The starting design was an 83-residue helical minibinder against an L,D-transpeptidase catalytic domain-containing protein.

Target: MLLFSVLIFIFSFNNAFAYETADLVIVIKSKRVMFLMKEGKILKAYRVALGKNPSGRKTSQGDGKTPEGRYYIVGRNPNSSFYKALKISYPNEKDIEQAARLKVNPGGGIMIHGLSKKVEYLGKYHIIDDWTEGCIAVTNEEMDEIWRMVPDGTTIEILP

Starting binder: SMSDEEYKKKLEGESNIEIKADAVVDMSMMGRVTPKNRKEQDELSAAMMKLVFQDDFGSKEMRKELIDLLVKANRLLREAAKE

Backbone model:
């Protein structure tokens, strides 16, 4: 019994060191690739599905586009209909200014998320099409990894 | 339809992060096709994987080597598509 206590303490200390977390997320829309970064090093790379209208930056609600620009991870939903979701801070100031000039609603609710139960069977094949309304989709296994590795407040840069 | 030389020229104009993204794409595509030469395609994928995840993001040597591997991967993927 006392040996278990000592081992648990040692594991707890080592577990505090076990996770390397990202300090930057990079999405390259033209390549459908997302990188988790730390100090300029790639920690993880994922193939992603984007909004169903993937060319060009998102300008309005319902346009099916994935945003382009600098954002932050600002929330998380462990009970998403898409498994798990991380919320990004779309719209940013540039998006709001653009939407005002165009007199449109910029929209919101842009997430990094997994797969719903209905499409979970696709696994890595989910990326055959860009199928979201503007969110960035990964597999559920990949979403679990991202969940652990990407703290709230992490910068995400979404490039064309 | 892009020639090896056209593709290499395109890659030489990309940023280091974009070139690494190209490698991720090619590794994904190679995993989804039936290879003409399994050993050659597996070795190519492993070499690209190693370069993508090196600690140094963008040494000139790593960049040049990865571009050469991408040109080869593009050729193999084109050949696999012509069954």
């Amino acid at each position: 019994m006392l040996l278990f206590s000592v081992l648990i303490f040692i594991f707890s200390f080592n577990n505090a060191f076990a996770y390397e977390t990202a300090d930057l997320v990079i999405v390259i829309k033209s390549k459908r690739v997302m990188f988790l970064m730390k100090e300029g090093k790639i920690l993880k790379a994922y193939r992603v599905a984007l909004g169903k209208n993937p060319s060009g930056r998102k300008t309005s609600q319902g346009d099916g586009k994935t945003p382009e620009g600098r954002y932050y991870i600002v929330g998380r939903n462990p009970n998403s209909s898409f498994y798990k979701a991380l919320k990004i801070s779309y719209p940013n100031e540039k998006d709001i200014e653009q939407a005002a000039r165009l007199k449109v609603n910029p929209g919101g609710g842009i997430m990094i998320h997994g797969l719903s139960k209905k499409v979970e069977y696709l696994g890595k094949y989910h990326i055959i099409d860009d199928w979201t309304e503007g969110c960035i989709a990964v597999t559920n296994e990949e979403m679990d990894e991202i969940w652990r590795m990407v703290p709230d407040g992490t910068t995400i840069e979404i490039l064309p | 339809s892009m020639s090896d030389e056209e593709y290499k020229k395109k890659l030489e104009g990309e940023s280091n992060i974009e070139i690494k993204a190209d490698a991720v794409v090619d590794m994904s595509m190679m995993g989804r096709v039936t290879p003409k030469n399994r050993k050659e395609q597996d070795e190519l994928s492993a070499a690209m994987m190693k370069l993508v995840f090196q600690d140094d993001f963008g040494s000139k040597e790593m960049r040049k080597e990865l571009i050469d591997l991408l040109v080869k991967a593009n050729r193999l993927l084109r050949e696999a598509a012509k069954e």

The binder's second helix lay across target strands carrying Ile28, Val33, Phe35 and Ile42, with Phe53 reaching in from its third helix. Around this hydrophobic patch, its acidic residues paired with the target's Lys31 and Lys41, and its Ser28 hydrogen-bonded to the target's Arg47. All structures and shifts in binding here were computed, not measured. Each mutant was compared with the parent, meaning the best design up to that point.

Glu14Asp shortened a binder loop residue that formed a salt bridge with the target's Lys31. My guess from the prediction was that it weakened binding severely. No reliable pose emerged. Aspartate keeps the charge, so the missing reach may have mattered.

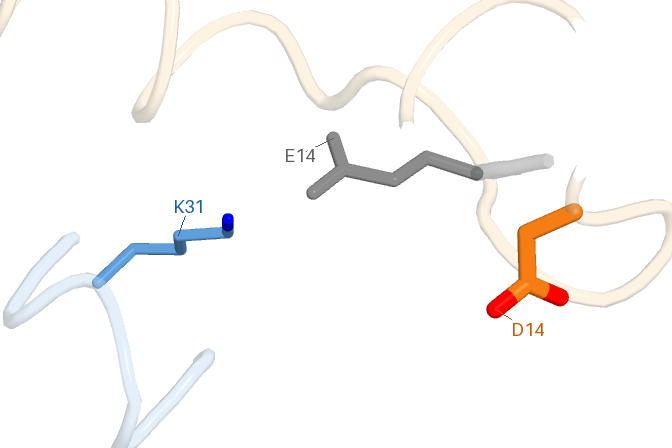
Glu14Asp overlaid on the parent's pose near the target's Lys31, with the old side chain gray, the new one orange and target residues blue. Each close-up shows one of several predicted models, with close polar atoms joined by dashes; the text counts only contacts that most of the models share.

Phe53Trp enlarged the ring that lay against the target's Ile42, Leu43, Lys44 and Ala45. The model suggested that it left affinity far lower than before. The binder could not be placed with confidence, perhaps because the indole was too bulky for that stretch of strand.

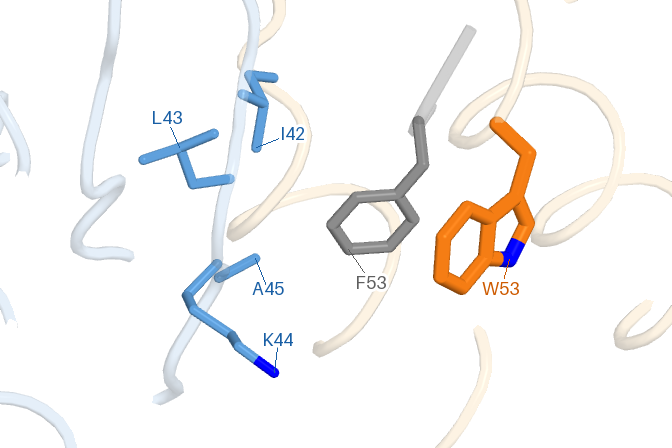
Phe53Trp overlaid on the parent's pose, with target residues Ile42 to Ala45.

Ala21Phe replaced a methyl group nestled among the target's Lys31, Val33 and Phe35. Binding-wise, this mutant was predicted to be badly impaired. It had no dependable pose, and a ring there probably held the helix off the surface.

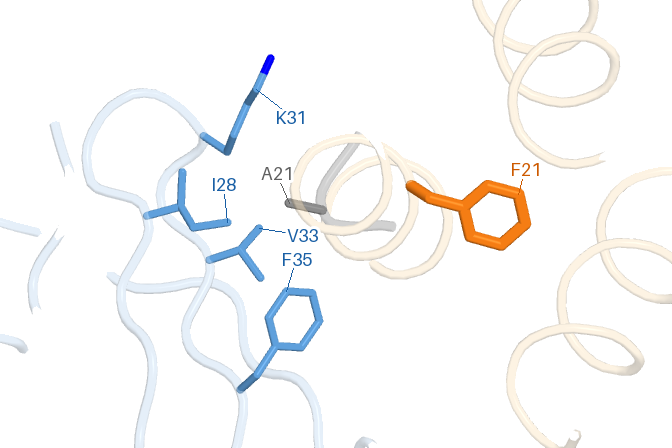
Ala21Phe overlaid on the parent's pose, with the target's Ile28, Lys31, Val33 and Phe35.

Phe53Leu put an aliphatic side chain in place of the ring on target residues Ile42 to Ala45. My reading of the prediction was that it weakened binding drastically. The placement was again uncertain. Together with the tryptophan result, this suggested that the site needed phenylalanine's size and flat shape as well as its hydrophobicity.

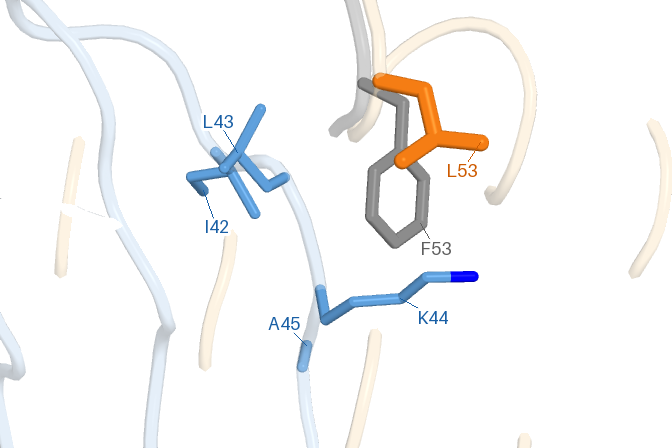
Phe53Leu beside the target's Ile42, Leu43, Lys44 and Ala45.

Lys20Leu removed a charge from a side chain resting on the target's Ile42. The model put affinity higher than before, and this became the parent. Leucine kept the same contact, presumably covering the isoleucine without bringing a positive charge near the target's lysines.

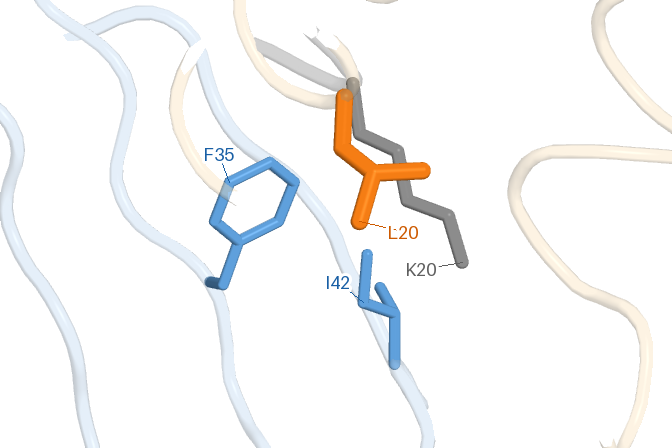
Lys20Leu with the target's Phe35 and Ile42.

Val25Met lengthened a residue that sat against the target's Arg47. Predicted binding was heavily impaired. No trustworthy pose remained to inspect, but a long, flexible chain may have fitted poorly where compact valine had been.

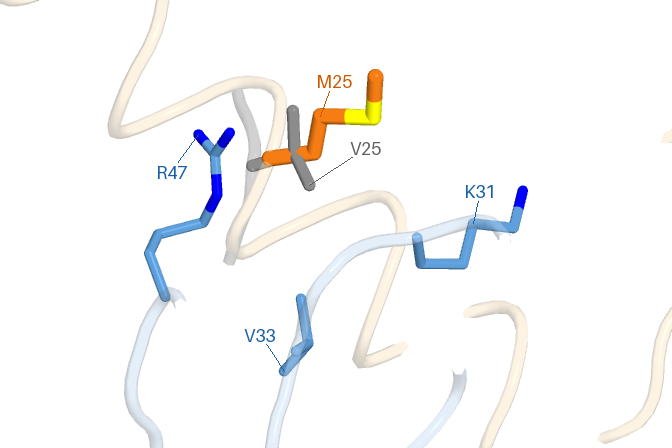
Val25Met with the target's Lys31, Val33 and Arg47.

Ile17Leu/Leu20Met/Val52Met swapped three hydrophobic residues. Ile17 had touched the target's Ile26, Ile28 and Phe35, Leu20 had covered Ile42, and Val52 had grazed that same isoleucine. My guess, going by the model, was that the trio weakened binding. Leu17 lost the target's Ile28, Met20 added Phe35, and Met52 stayed marginal. The lost contact was a plausible cause, though no change was tested alone.

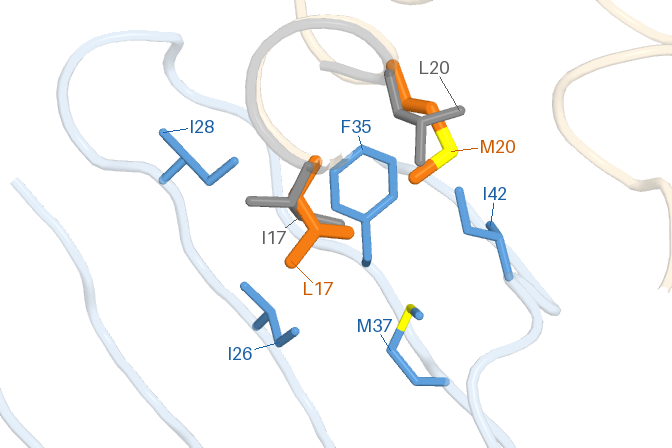
Ile17Leu and Leu20Met with the target's Ile26, Ile28, Phe35, Met37 and Ile42.

In Arg32Met/Gln41Met/Asn74Arg, the binder's Arg32 had hydrogen-bonded to the backbone of the target's Lys124, while its Gln41 and Asn74 had made no lasting target contact. The model suggested that affinity rose, and all three changes were carried forward. Met32 lay against the target's Lys124 and Tyr125, and the other two still had no steady partner. Nonpolar packing may have suited this basic edge better than arginine did, but the gain belonged to the set as a whole.

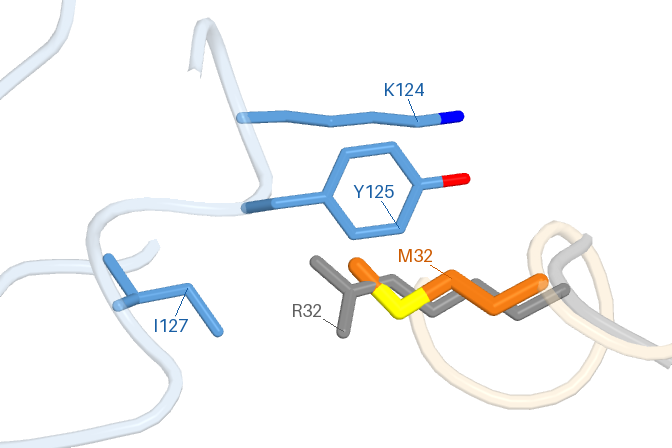
Arg32Met with the target's Lys124, Tyr125 and Ile127.

Asp55Phe replaced a loop residue that leaned on the target's Lys41 and formed a salt bridge with it. Binding-wise, the mutant was predicted to be improved, and it became the parent. Phe55 only brushed the lysine, so the contacts did not explain the gain.

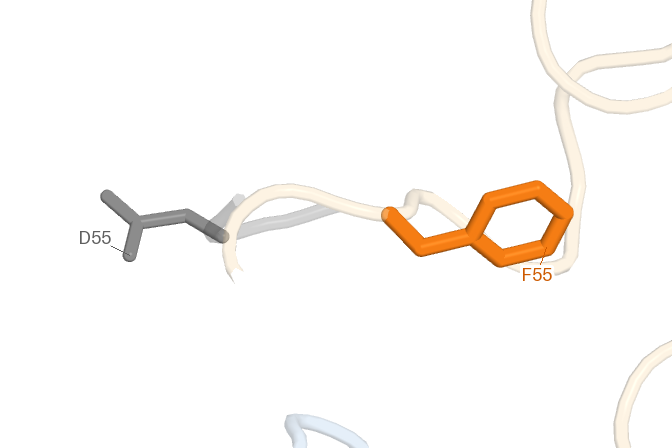
Asp55Phe with the old binder overlaid on the new pose and no target residue close enough to draw.

Lys10His/Ile17Glu/Met32Gln altered a lysine near the target's like-charged Lys31, the isoleucine on its Ile26, Ile28 and Phe35, and the methionine on its Tyr125. I took the prediction to mean weaker binding. His10 skimmed the target's Lys31, Glu17 hardly reached its Ile28 and Phe35, and Gln32 had no steady partner. The binder's Leu20 picked up Phe35, while its Val25 lost Arg47. A carboxylate in the hydrophobic patch seemed the likeliest cost, though it was not isolated.

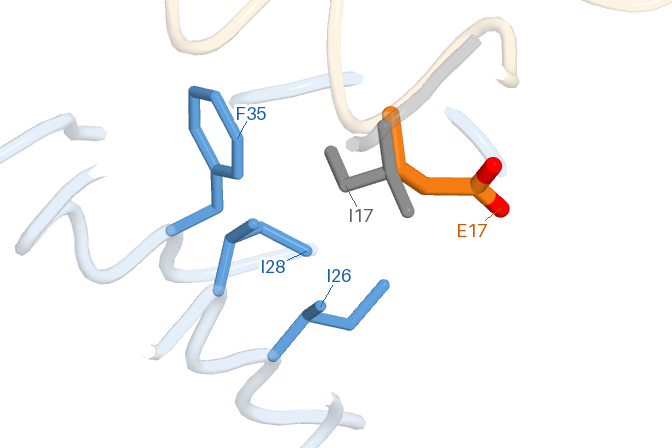
Ile17Glu with the target's Ile26, Ile28 and Phe35.

Leu20Ala/Ser28Gln/Phe57Ser changed the binder residues that touched the target's Ile42, Arg47 and Met37, respectively. The model left affinity lower than before. Gln28 kept the hydrogen bond to Arg47, but Ala20 only grazed the target's Phe35 and Ile42, and Ser57 its Gly40. The binder's Ile17 gained Met37 and Ile42, while its Val25 and Met32 lost their partners. Shrinking two hydrophobic side chains may have let the binder shift, although the blame could not be divided.

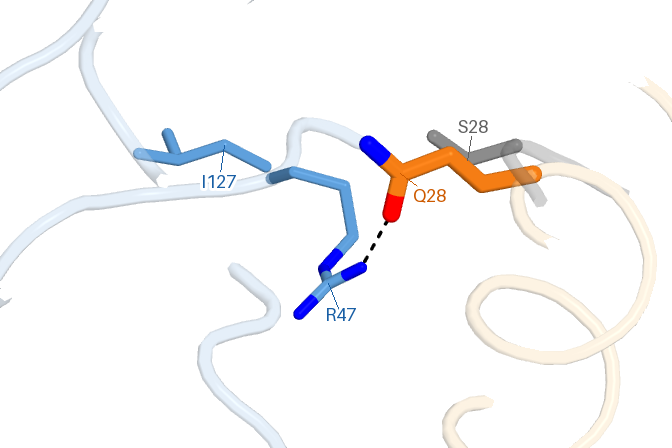
Ser28Gln with the target's Arg47 and Ile127.

Ala21Ile put a branched side chain where alanine met the target's Lys31, Val33 and Phe35. Binding was computed to be severely impaired. As with phenylalanine, there was no credible pose, suggesting that only a small residue fitted.

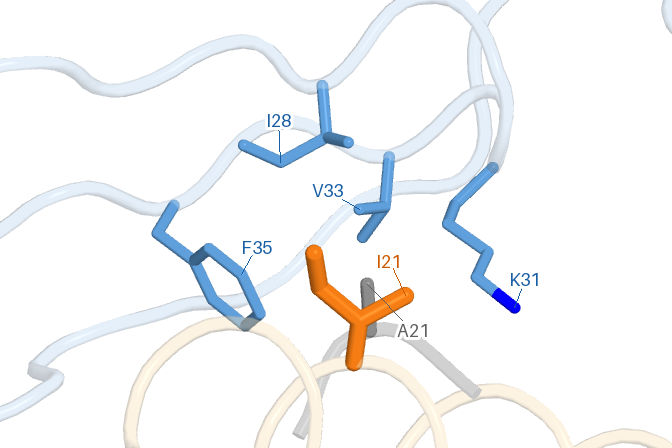
Ala21Ile with the target's Ile28, Lys31, Val33 and Phe35.

In Glu18Gln/Leu20Tyr/Asp22Ser, Glu18 had lightly touched the target's Ile28 and Lys31, Leu20 had covered its Ile42, and Asp22 had packed and ion-paired with its Lys31. My guess from the model was that the combination weakened binding sharply. No convincing pose was found. Losing two acids near the lysine could have been responsible, as could the tyrosine's bulk.

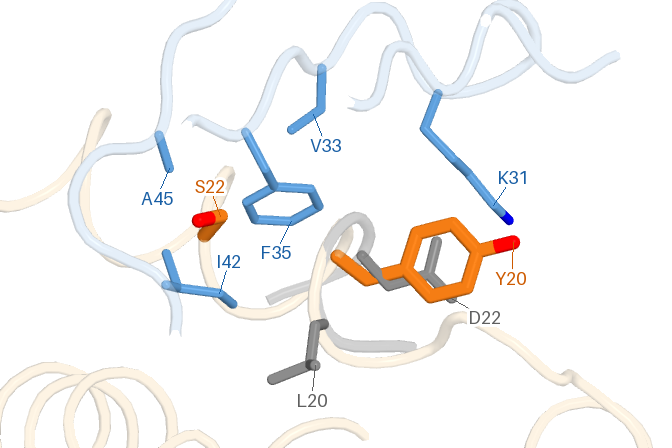
Leu20Tyr and Asp22Ser overlaid on the parent's pose, with the target's Lys31, Val33, Phe35, Ile42 and Ala45.

Met32Leu exchanged the side chain lying on the target's Tyr125. The model suggested that affinity stayed about where it was, and the parent kept methionine. Leucine made the same contact, so either nonpolar residue seemed to serve.

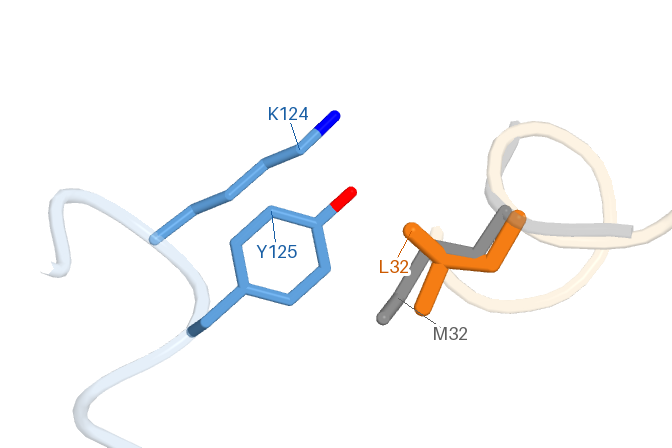
Met32Leu with the target's Lys124 and Tyr125.

Leu20Gln put an amide in place of the leucine on the target's Ile42. Binding-wise, the prediction was an impaired mutant. Gln20 still touched Ile42, while the target's Met37 traded the binder's Phe57 for its Ile17. Since lysine had also trailed leucine, this spot probably preferred a nonpolar side chain, beyond simply an uncharged one.

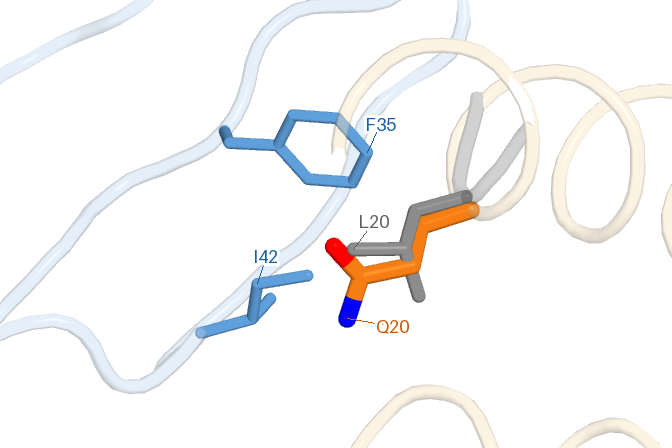
Leu20Gln with the target's Phe35 and Ile42.

The best design overall carried Lys20Leu/Arg32Met/Gln41Met/Asp55Phe/Asn74Arg. It was predicted to bind far better than the start, with a confidently modelled interface.

Final binder: SMSDEEYKKKLEGESNIEILADAVVDMSMMGMVTPKNRKEMDELSAAMMKLVFQFDFGSKEMRKELIDLLVKARRLLREAAKE

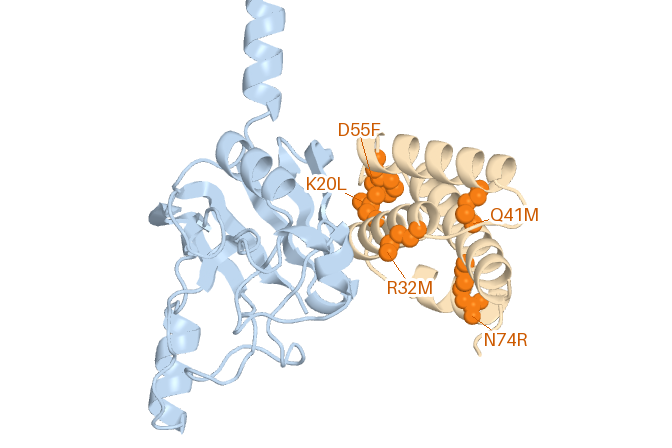
The final complex, with the target pale blue, the binder pale orange and the side chains that differ from the start as orange spheres.

For this target, the predictions favored a close hydrophobic fit on the strands. That meant isoleucine at binder position 17 against the target's Ile26, Ile28 and Phe35, leucine at 20 on its Ile42, tiny alanine at 21 by its Val33 and Phe35, and phenylalanine at 53 along its Ile42 to Lys44. The binder's Val24, never varied, and Phe57, changed only in combination, extended that patch.

At the rim, they favored keeping the binder's Glu14 and probably Asp22 for the target's Lys31, compact Val25 beside a hydrogen-bonding residue at 28 for its Arg47, and methionine or leucine at 32 for its Tyr125. The salt bridge to the target's Lys41 appeared dispensable. They disfavored extra bulk at binder positions 21 and 25, a larger ring or leucine at 53, a shorter acid at 14, and polar side chains at 20 and probably 17.